# Changing a minibinder against a GYF domain-containing protein

The target is a GYF domain-containing protein from Trypanosomatidae, possibly just one domain of it.

Target sequence: MKRARSPSADSTVSASAPSAASLSSTAVFDRSPSSSSSLSAVEENEEPTARPLLSILEPVLAQLKEGELFADALRRYSKENAAAFEALAQLHQEAMAQHEFVMMRMTREAILLRALEEARRTSTTLPHVWMMRWKAKPTVQHGPFTDDAIQQWGRDGYFGKKEAELRDINGVGKSWRPALSVAHGPCVA

Starting binder: SPSPAELALRERYADGPYRVYRRRLRGYTVEIRVPHGEPPAIIYSLDGEEVTEEEYWRRLRAR

In silico complex, binder last:
């Protein structure tokens, strides 16, 4: 029976591993970051060097779900992942302080439009952010995942055993493509 | 002693289930607090005083 459910238990092999584990980029403190005085003391007193707006928006787009408001993502991470909450709050602060860009009430799609305008203005491209589905269960989507995670899973051989499809939610077309057309498997030694 | 507004903030969120982003910035202790429950809220504070998002921005820009 091959049901391409993506529960982590379906296979102790890496095939079920791509569901989300690598995108939870930080798994650290569950409460206020400032409760953790040993690390916060230095960061609390430093104002970060100004950084390009796009470098702030790219990690935001990697964390937000389609249709989600930035505030909704903050609420979601406040319950689920203290380190991700702190990272998003920091990005919000930097966008406000350095670029007068207020995103708290913007959807992912509105933020994406601004990021695309900024990429065009600076002659750069946005990194891909992927949604994935197993072809056997196309009504269930997983993600978002960074391009680095997707490429690593391809090198680890995860896409060679089950047919997966990927969709770039930073892209214009947003069509589903075979995962192997995006992330190639390991090389033969 | 704390103002009535500060006491109300402390009573509303001091020990409740929430996350807080807190930093020292431009002479302020800045805070963004996000309660876990209802109603949904995002609370900005400067030096313990709850402020609107607009006032938070304005004071930080003015130093």
């Amino acid at each position: 029976m091959k049901r391409a459910r993506s529960p982590s238990a379906d296979s102790t092999v890496s095939a079920s591993a791509p569901s989300a584990a690598s995108l939870s980029s930080t798994a650290v403190f569950d409460r206020s970051p400032s409760s953790s005085s040993s690390l916060s003391a230095v960061e609390e007193n430093e104002e970060p060097t100004a950084r390009p707006l796009l470098s702030i928006l790219e990690p935001v787009l990697a964390q937000l779900k389609e249709g989600e408001l930035f505030a909704d993502a903050l609420r979601r991470y406040s319950k689920e992942n203290a380190a991700a909450f702190e990272a998003l709050a920091q990005l919000h602060q930097e966008a406000m302080a350095q670029h007068e860009f207020v995103m708290m009430r913007m959807t992912r799609e509105a933020i994406l439009l601004r990021a695309l305008e900024e990429a065009r203005r600076t002659s750069t491209t946005l990194p891909h952010v992927w949604m994935m589905r197993w072809k056997a269960k196309p009504t269930v989507q997983h993600g978002p995942f960074t391009d680095d995670a997707i490429q690593q899973w391809g090198r680890d051989g995860y896409f060679g055993k089950k047919e997966a499809e990927l969709r770039d939610i930073n892209g214009v077309g947003k069509s589903w493509r075979p995962a192997l057309s995006v992330a190639h498997g390991p090389c033969v030694a | 002693s704390p103002s009535p507004a500060e006491l109300a903030l402390r009573e509303r969120y001091a020990d409740g289930p929430y996350r807080v982003y807190r930093r020292r910035l431009r002479g302020y202790t800045v805070e963004i607090r996000v309660p876990h429950g209802e109603p949904p809220a995002i609370i900005y504070s400067l030096d313990g005083e709850e402020v609107t998002e607009e006032e938070y921005w304005r004071r930080l820009r003015a130093r």

All structures and effects on binding here are predictions, not measurements, and may be mistaken.

## Design 1

What do V20P, H36E and W57R do to the starting binder?

They are predicted to be harmful. The changes sit in the binder's first strand, a loop and the second helix, respectively. Neither binder is placed reliably on the target, so contacts cannot explain the result. The start remains the parent, the best design so far and the one that receives the next changes.

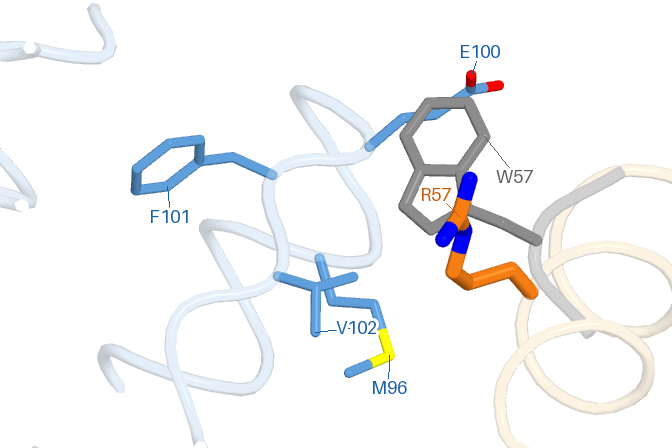
W57R is shown with the old side chain in gray, the new one in orange, and target Met96, Glu100, Phe101 and Val102 in blue. The close-ups each come from a single predicted structure, whose polar contacts are dashed; the text follows the consensus of the predictions, so the two can differ.

## Design 2

How does the parent respond to R19D, A41G and R61K?

The predicted effect is negative. The design reverses a charge on the first strand, puts a flexible glycine in a loop and keeps a positive charge on the second helix. With no dependable model of the complex, the cause stays open.

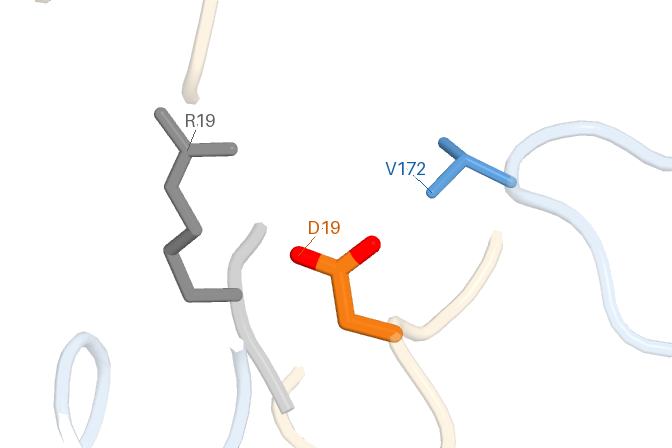
R19D appears with target Val172, with the parent laid onto the new pose.

## Design 3

What follows from Y21D, R23E and L25A, all on the first strand?

This set is computed to be unfavorable. The strand gains negative charge and loses aromatic and aliphatic surface that it might otherwise bury, but its position on the target remains uncertain.

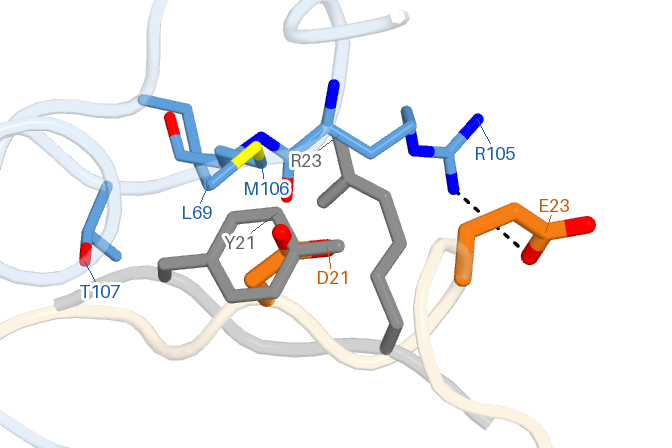
Y21D and R23E are drawn with target Leu69, Arg105, Met106 and Thr107, with the parent overlaid on the new pose.

## Design 4

Do R26M, Y56S and L60E help or hurt?

Together they are predicted to be harmful. A binder loop loses a positive charge, and the second helix trades bulky, largely nonpolar side chains for polar ones. No trustworthy interface emerges to show which change matters.

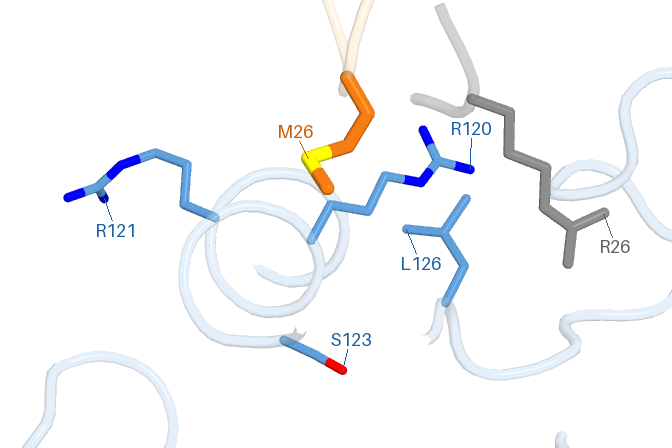
R26M is shown with target Arg120, Arg121, Ser123 and Leu126, with the parent superimposed on the new pose.

## Design 5

What does V20P do alone?

Its predicted effect is negative. Proline lacks the backbone amide hydrogen used in strand pairing, so it may disturb the binder's sheet. This is an inference from chemistry, since neither model offers reliable contacts.

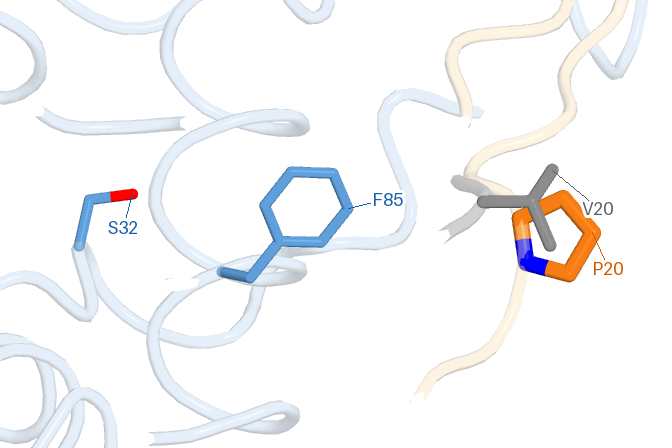
V20P is shown with target Ser32 and Phe85.

## Design 6

How does V34W, on the second strand, fare?

It is computed to be unfavorable, and the starting binder is still the parent. Tryptophan may be too bulky here, although neither binder docks clearly enough to tell.

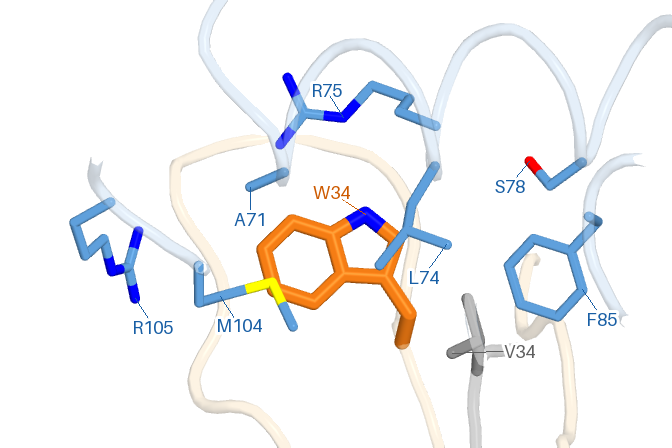
V34W is drawn with target residues including Leu74, Arg75, Ser78 and Phe85.

## Design 7

What happens with Y18F, G37E and W57Q?

The combination is predicted to be helpful and becomes the parent. The binder now has a well-defined place on a mostly helical part of the target. Gln57, in its second helix, rests against target Met96 and Val102. Its loop residue Glu37 brushes target Arg75 and Lys79, whose positive charges suit an acid. Phe18, on the first strand, makes no consistent contact. Because the changes arrive together, none can take the credit alone.

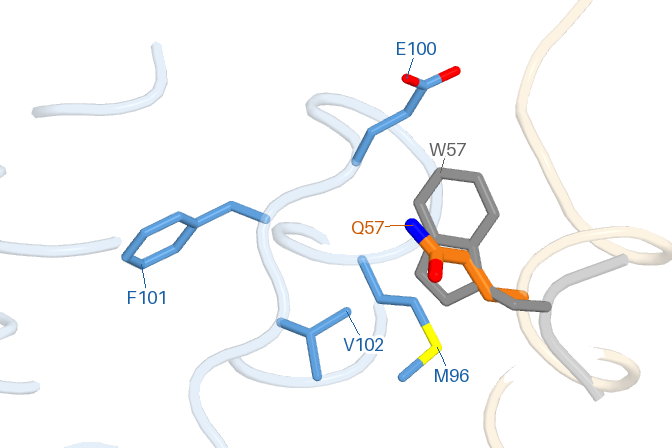
W57Q is shown with target Met96, Glu100, Phe101 and Val102.

## Design 8

How do Y21A, H36R and E37D affect the new parent?

The predicted effect is strongly negative, and the binder's placement becomes uncertain again. In the parent, Tyr21 lies against target Phe85, Ala89, Gln90 and Gln93 and hydrogen-bonds to Gln90. Alanine is too small to cover that patch. The design also replaces binder His36, which hydrogen-bonds to target Ser78 and touches Lys79, and shortens the neighboring acid. Any of these could contribute.

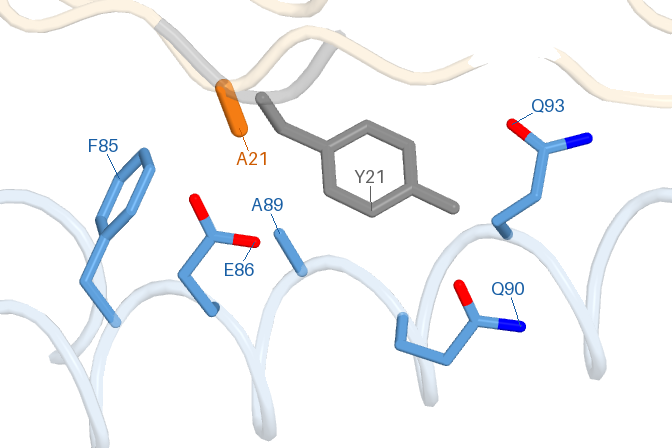
Y21A is laid onto the parent's pose beside target Phe85, Glu86, Ala89, Gln90 and Gln93.

## Design 9

What comes of Y21F, E53D and A62E?

They are computed to be highly unfavorable, leaving no reliable docked arrangement. Phenylalanine keeps the ring at binder position 21 but lacks the hydroxyl for hydrogen bonding to target Gln90. In the parent's second helix, Glu53 only grazes target Val102 and Met104, and Ala62 has no regular partner. It is tempting to blame the hydroxyl, but this design does not isolate it.

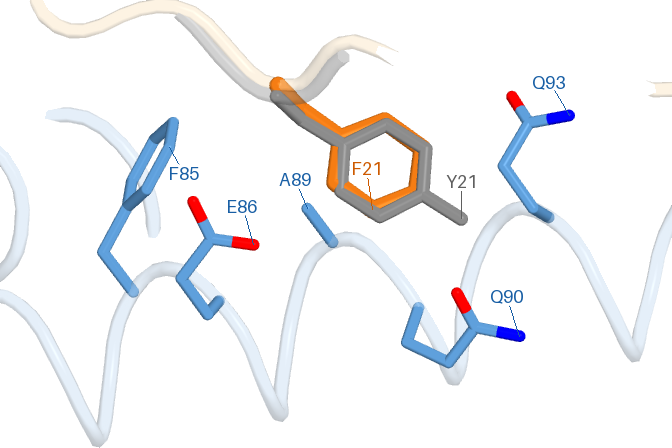
Y21F appears with target Phe85, Glu86, Ala89, Gln90 and Gln93.

## Design 10

What is the effect of R19A, V34M and A62K?

The set is predicted to be very harmful, and the binding position is no longer clear. The parent's Arg19 hydrogen-bonds to the backbone of target Ser78 and lies along Ser78, Ala82 and Phe85. Its Val34 fits against target Leu74, Arg75 and Phe85. Alanine gives up arginine's reach, and methionine may fit poorly where compact valine sits, so the packing around target Phe85 could suffer from either change.

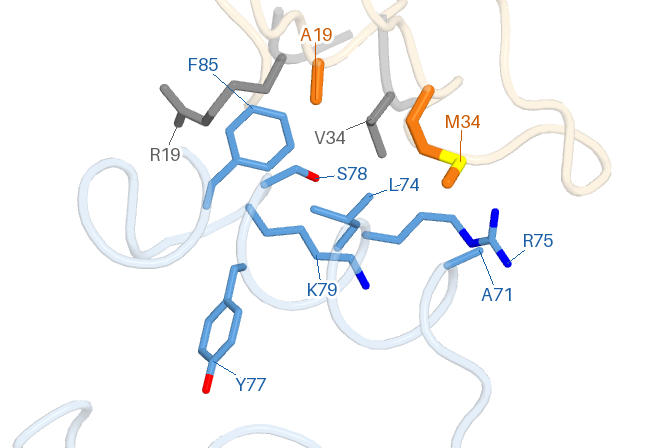
V34M and R19A are placed on the parent's pose with target residues including Leu74, Arg75, Ser78 and Phe85.

## Design 11

Where do V34L, E37Q and E53K lead?

Their predicted effect is strongly negative, with no convincing pose. Leucine adds bulk where binder Val34 meets target Leu74, Arg75 and Phe85. Glutamine removes the negative charge near target Arg75 and Lys79, while lysine reverses the charge near Val102 and Met104. Crowding and a poorer charge match are both plausible causes.

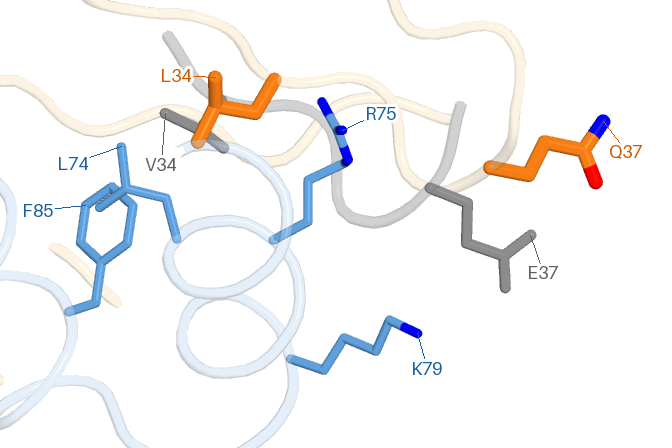
E37Q and V34L are overlaid on the parent's pose with target Leu74, Arg75, Lys79 and Phe85.

## Design 12

What does L25F do on the first strand?

It is computed to be highly favorable, and this design becomes the parent. Binder Leu25 touches target Glu47 and Gln93, whereas Phe25 touches Glu47 and Ala97. Alanine's small side chain leaves room on a helix surface, and the broad ring probably covers that spot better than leucine can. As the only change, it earns the credit.

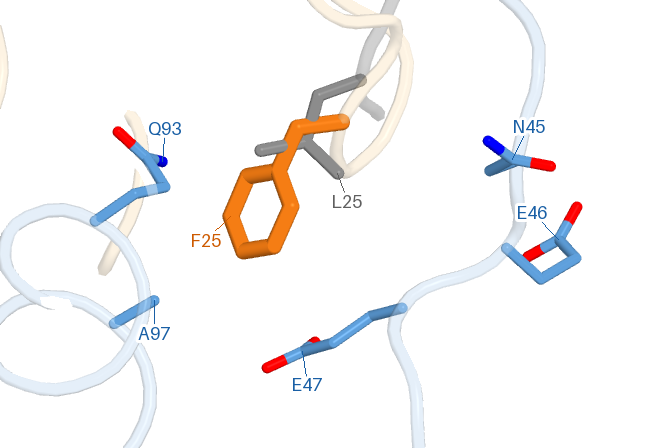
L25F is shown with target Asn45, Glu46, Glu47, Gln93 and Ala97.

## Design 13

What about F25A at the same position?

This change is predicted to be very harmful. It removes the ring that meets target Glu47 and Ala97, and the binder loses its defined position. The order of phenylalanine, then leucine, then alanine suggests that this site rewards a large nonpolar surface.

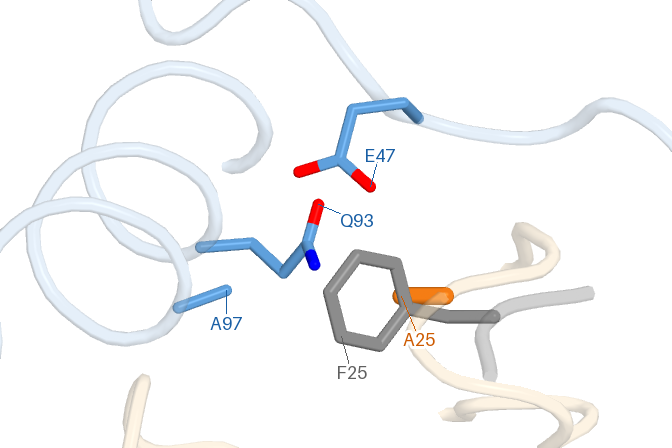
F25A is drawn with target Glu47, Gln93 and Ala97.

## Design 14

How does E37D fare by itself?

The predicted effect is strongly negative, and the docking becomes unreliable. Binder Glu37 makes only glancing contact with target Arg75 and Lys79, which hardly explains so large a loss. Aspartate keeps the charge but is one carbon shorter, so reach may matter. The same change may have contributed to the outcome of design 8.

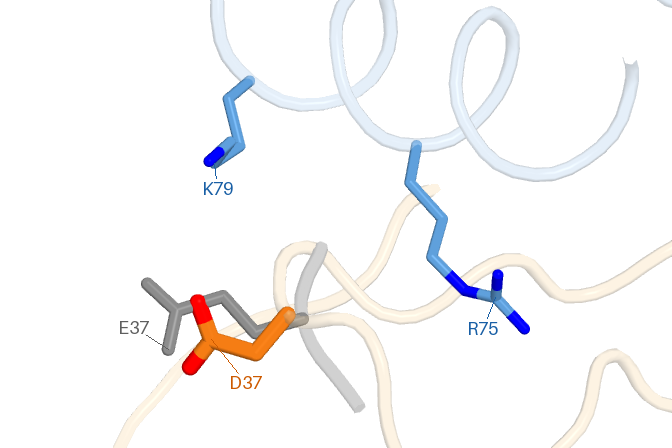
E37D is shown with target Arg75 and Lys79.

## Design 15

What results from Y21R, R23E and Y56F?

They are computed to be highly unfavorable, and the binder cannot be placed with confidence. Arginine replaces the ring that covers target Phe85 and Ala89. The parent's Arg23 forms a salt bridge with target Glu86, which a glutamate would tend to repel. Its Tyr56 touches target Gln93 and Met96 and hydrogen-bonds to Gln93, a bond phenylalanine's side chain cannot make. The separate costs are unknown.

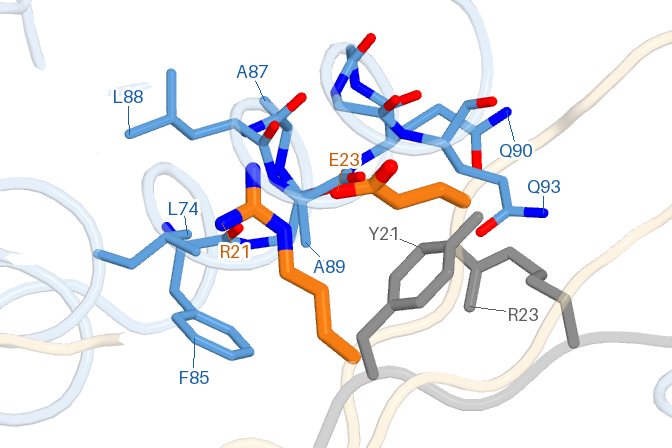
Y21R and R23E are laid onto the parent's pose with target residues including Phe85, Glu86, Ala89 and Gln90.

## Design 16

What do the tyrosines of P35Y, E37Y and E53Y bring?

They are predicted to be very harmful, and the binder shifts on the target. Pro35 and Glu37 lightly touch the area around target Arg75, but neither replacement keeps a steady contact. Binder Tyr53 does more than the glutamate it replaces, hydrogen-bonding to target His92 and pressing against His92, Val102 and Met104.

Elsewhere, binder Val34 trades target Leu74 for Ser78, and Phe25 leaves target Glu47. Binder Pro40 and Ile42 gain packing against target Arg75 as Glu38 loses it. New contacts need not make a better design when existing ones are displaced.

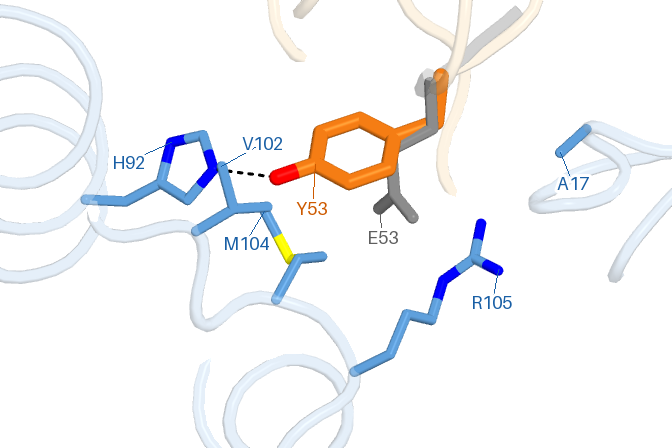
E53Y appears with target residues including His92, Val102, Met104 and Arg105, with the parent laid onto the new pose.

## Design 17

How does the parent take P2L, Y21F and V30T?

The predicted effect is positive, and all three changes carry forward. On the second strand, Val30 only skims target Gln93, whereas the similarly shaped Thr30 hydrogen-bonds to it. Binder Phe21 loses the hydrogen bond to target Gln90 but keeps the ring's packing and adds Glu86. Loop position 2 has no lasting contact before or after. Binder Phe25 and Leu60 also come to rest against target Gln93, while Tyr56 stops packing against it.

The new hydrogen bond is a plausible contributor, though it is not isolated. The hydroxyl at position 21 is dispensable in this setting, which cautions against blaming it alone for design 9.

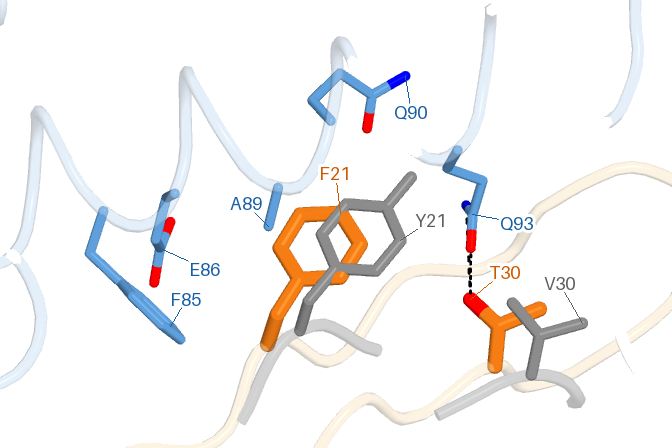
Y21F and V30T are shown with target Phe85, Glu86, Ala89, Gln90 and Gln93.

## Design 18

What do H36E, Y56F and R61A do together?

They are computed to be highly unfavorable. Binder Glu36 still touches target Lys79 but loses histidine's hydrogen bond and packing with Ser78, and the adjacent Glu37 loses the salt bridge it makes to Lys79 in the parent. Binder Phe56 lies against target Gln93 and Met96 without a hydrogen bond. Binder Ala61 still meets target Ala97 but gives up arginine's packing and salt bridge with Glu100. Although binder Leu60 gains contact with Ala97, packing apparently cannot make up for the lost polar interactions.

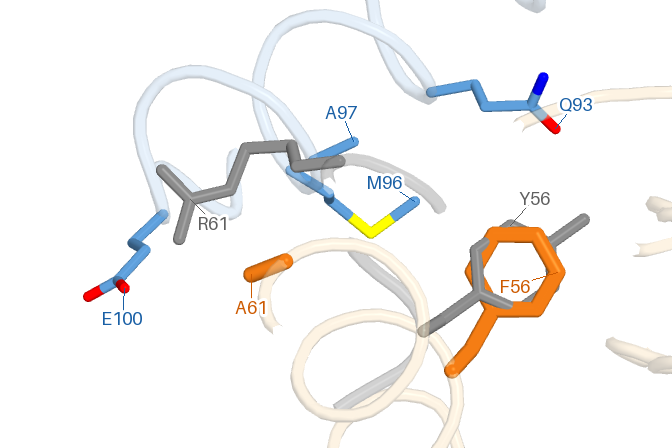
R61A and Y56F are drawn with target Gln93, Met96, Ala97 and Glu100, with the parent overlaid on the new pose.

## The best design and what the target wants

Design 17 is the best overall and is computed to be far more favorable than the start, with a confidently modelled interface. It carries P2L, Y18F, Y21F, L25F, V30T, G37E and W57Q.

Final binder: SLSPAELALRERYADGPFRVFRRRFRGYTTEIRVPHEEPPAIIYSLDGEEVTEEEYQRRLRAR

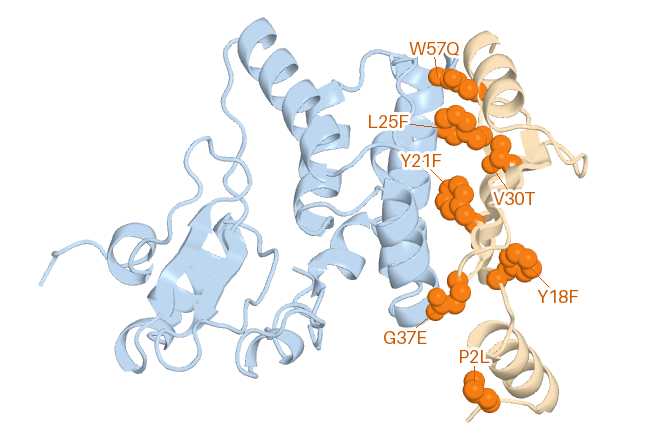
The final complex shows the target in pale blue and the binder in pale orange, with side chains that differ from the start as orange spheres.

The predictions favor aromatic rings on the binder's first strand: Phe25 against target Gln93 and Ala97, and phenylalanine or tyrosine at position 21 over Phe85 and Ala89. The binder's long Arg19 and compact Val34 complete the packing around target Phe85.

They also favor matched charges with enough reach. In the final model, binder Glu37 pairs with target Lys79, Glu38 with Arg75, Arg26 with Glu47, and Arg61 with Glu100. Hydrogen bonds join binder His36 to target Ser78, Arg23 to Gln90, Tyr44 to His92, and both Thr30 and Tyr56 to Gln93, while binder Gln57 rests on target Met96.

The clearest things to avoid, each supported by a single change, are shrinking Phe25 to alanine and shortening Glu37 to aspartate. Proline at position 20 and tryptophan at 34 are also predicted to be harmful in the starting binder. With less certainty, because the changes come in groups, the predictions argue against other large residues at 34, losing the ring at 21, and stripping the polar interactions from positions 36, 56 and 61.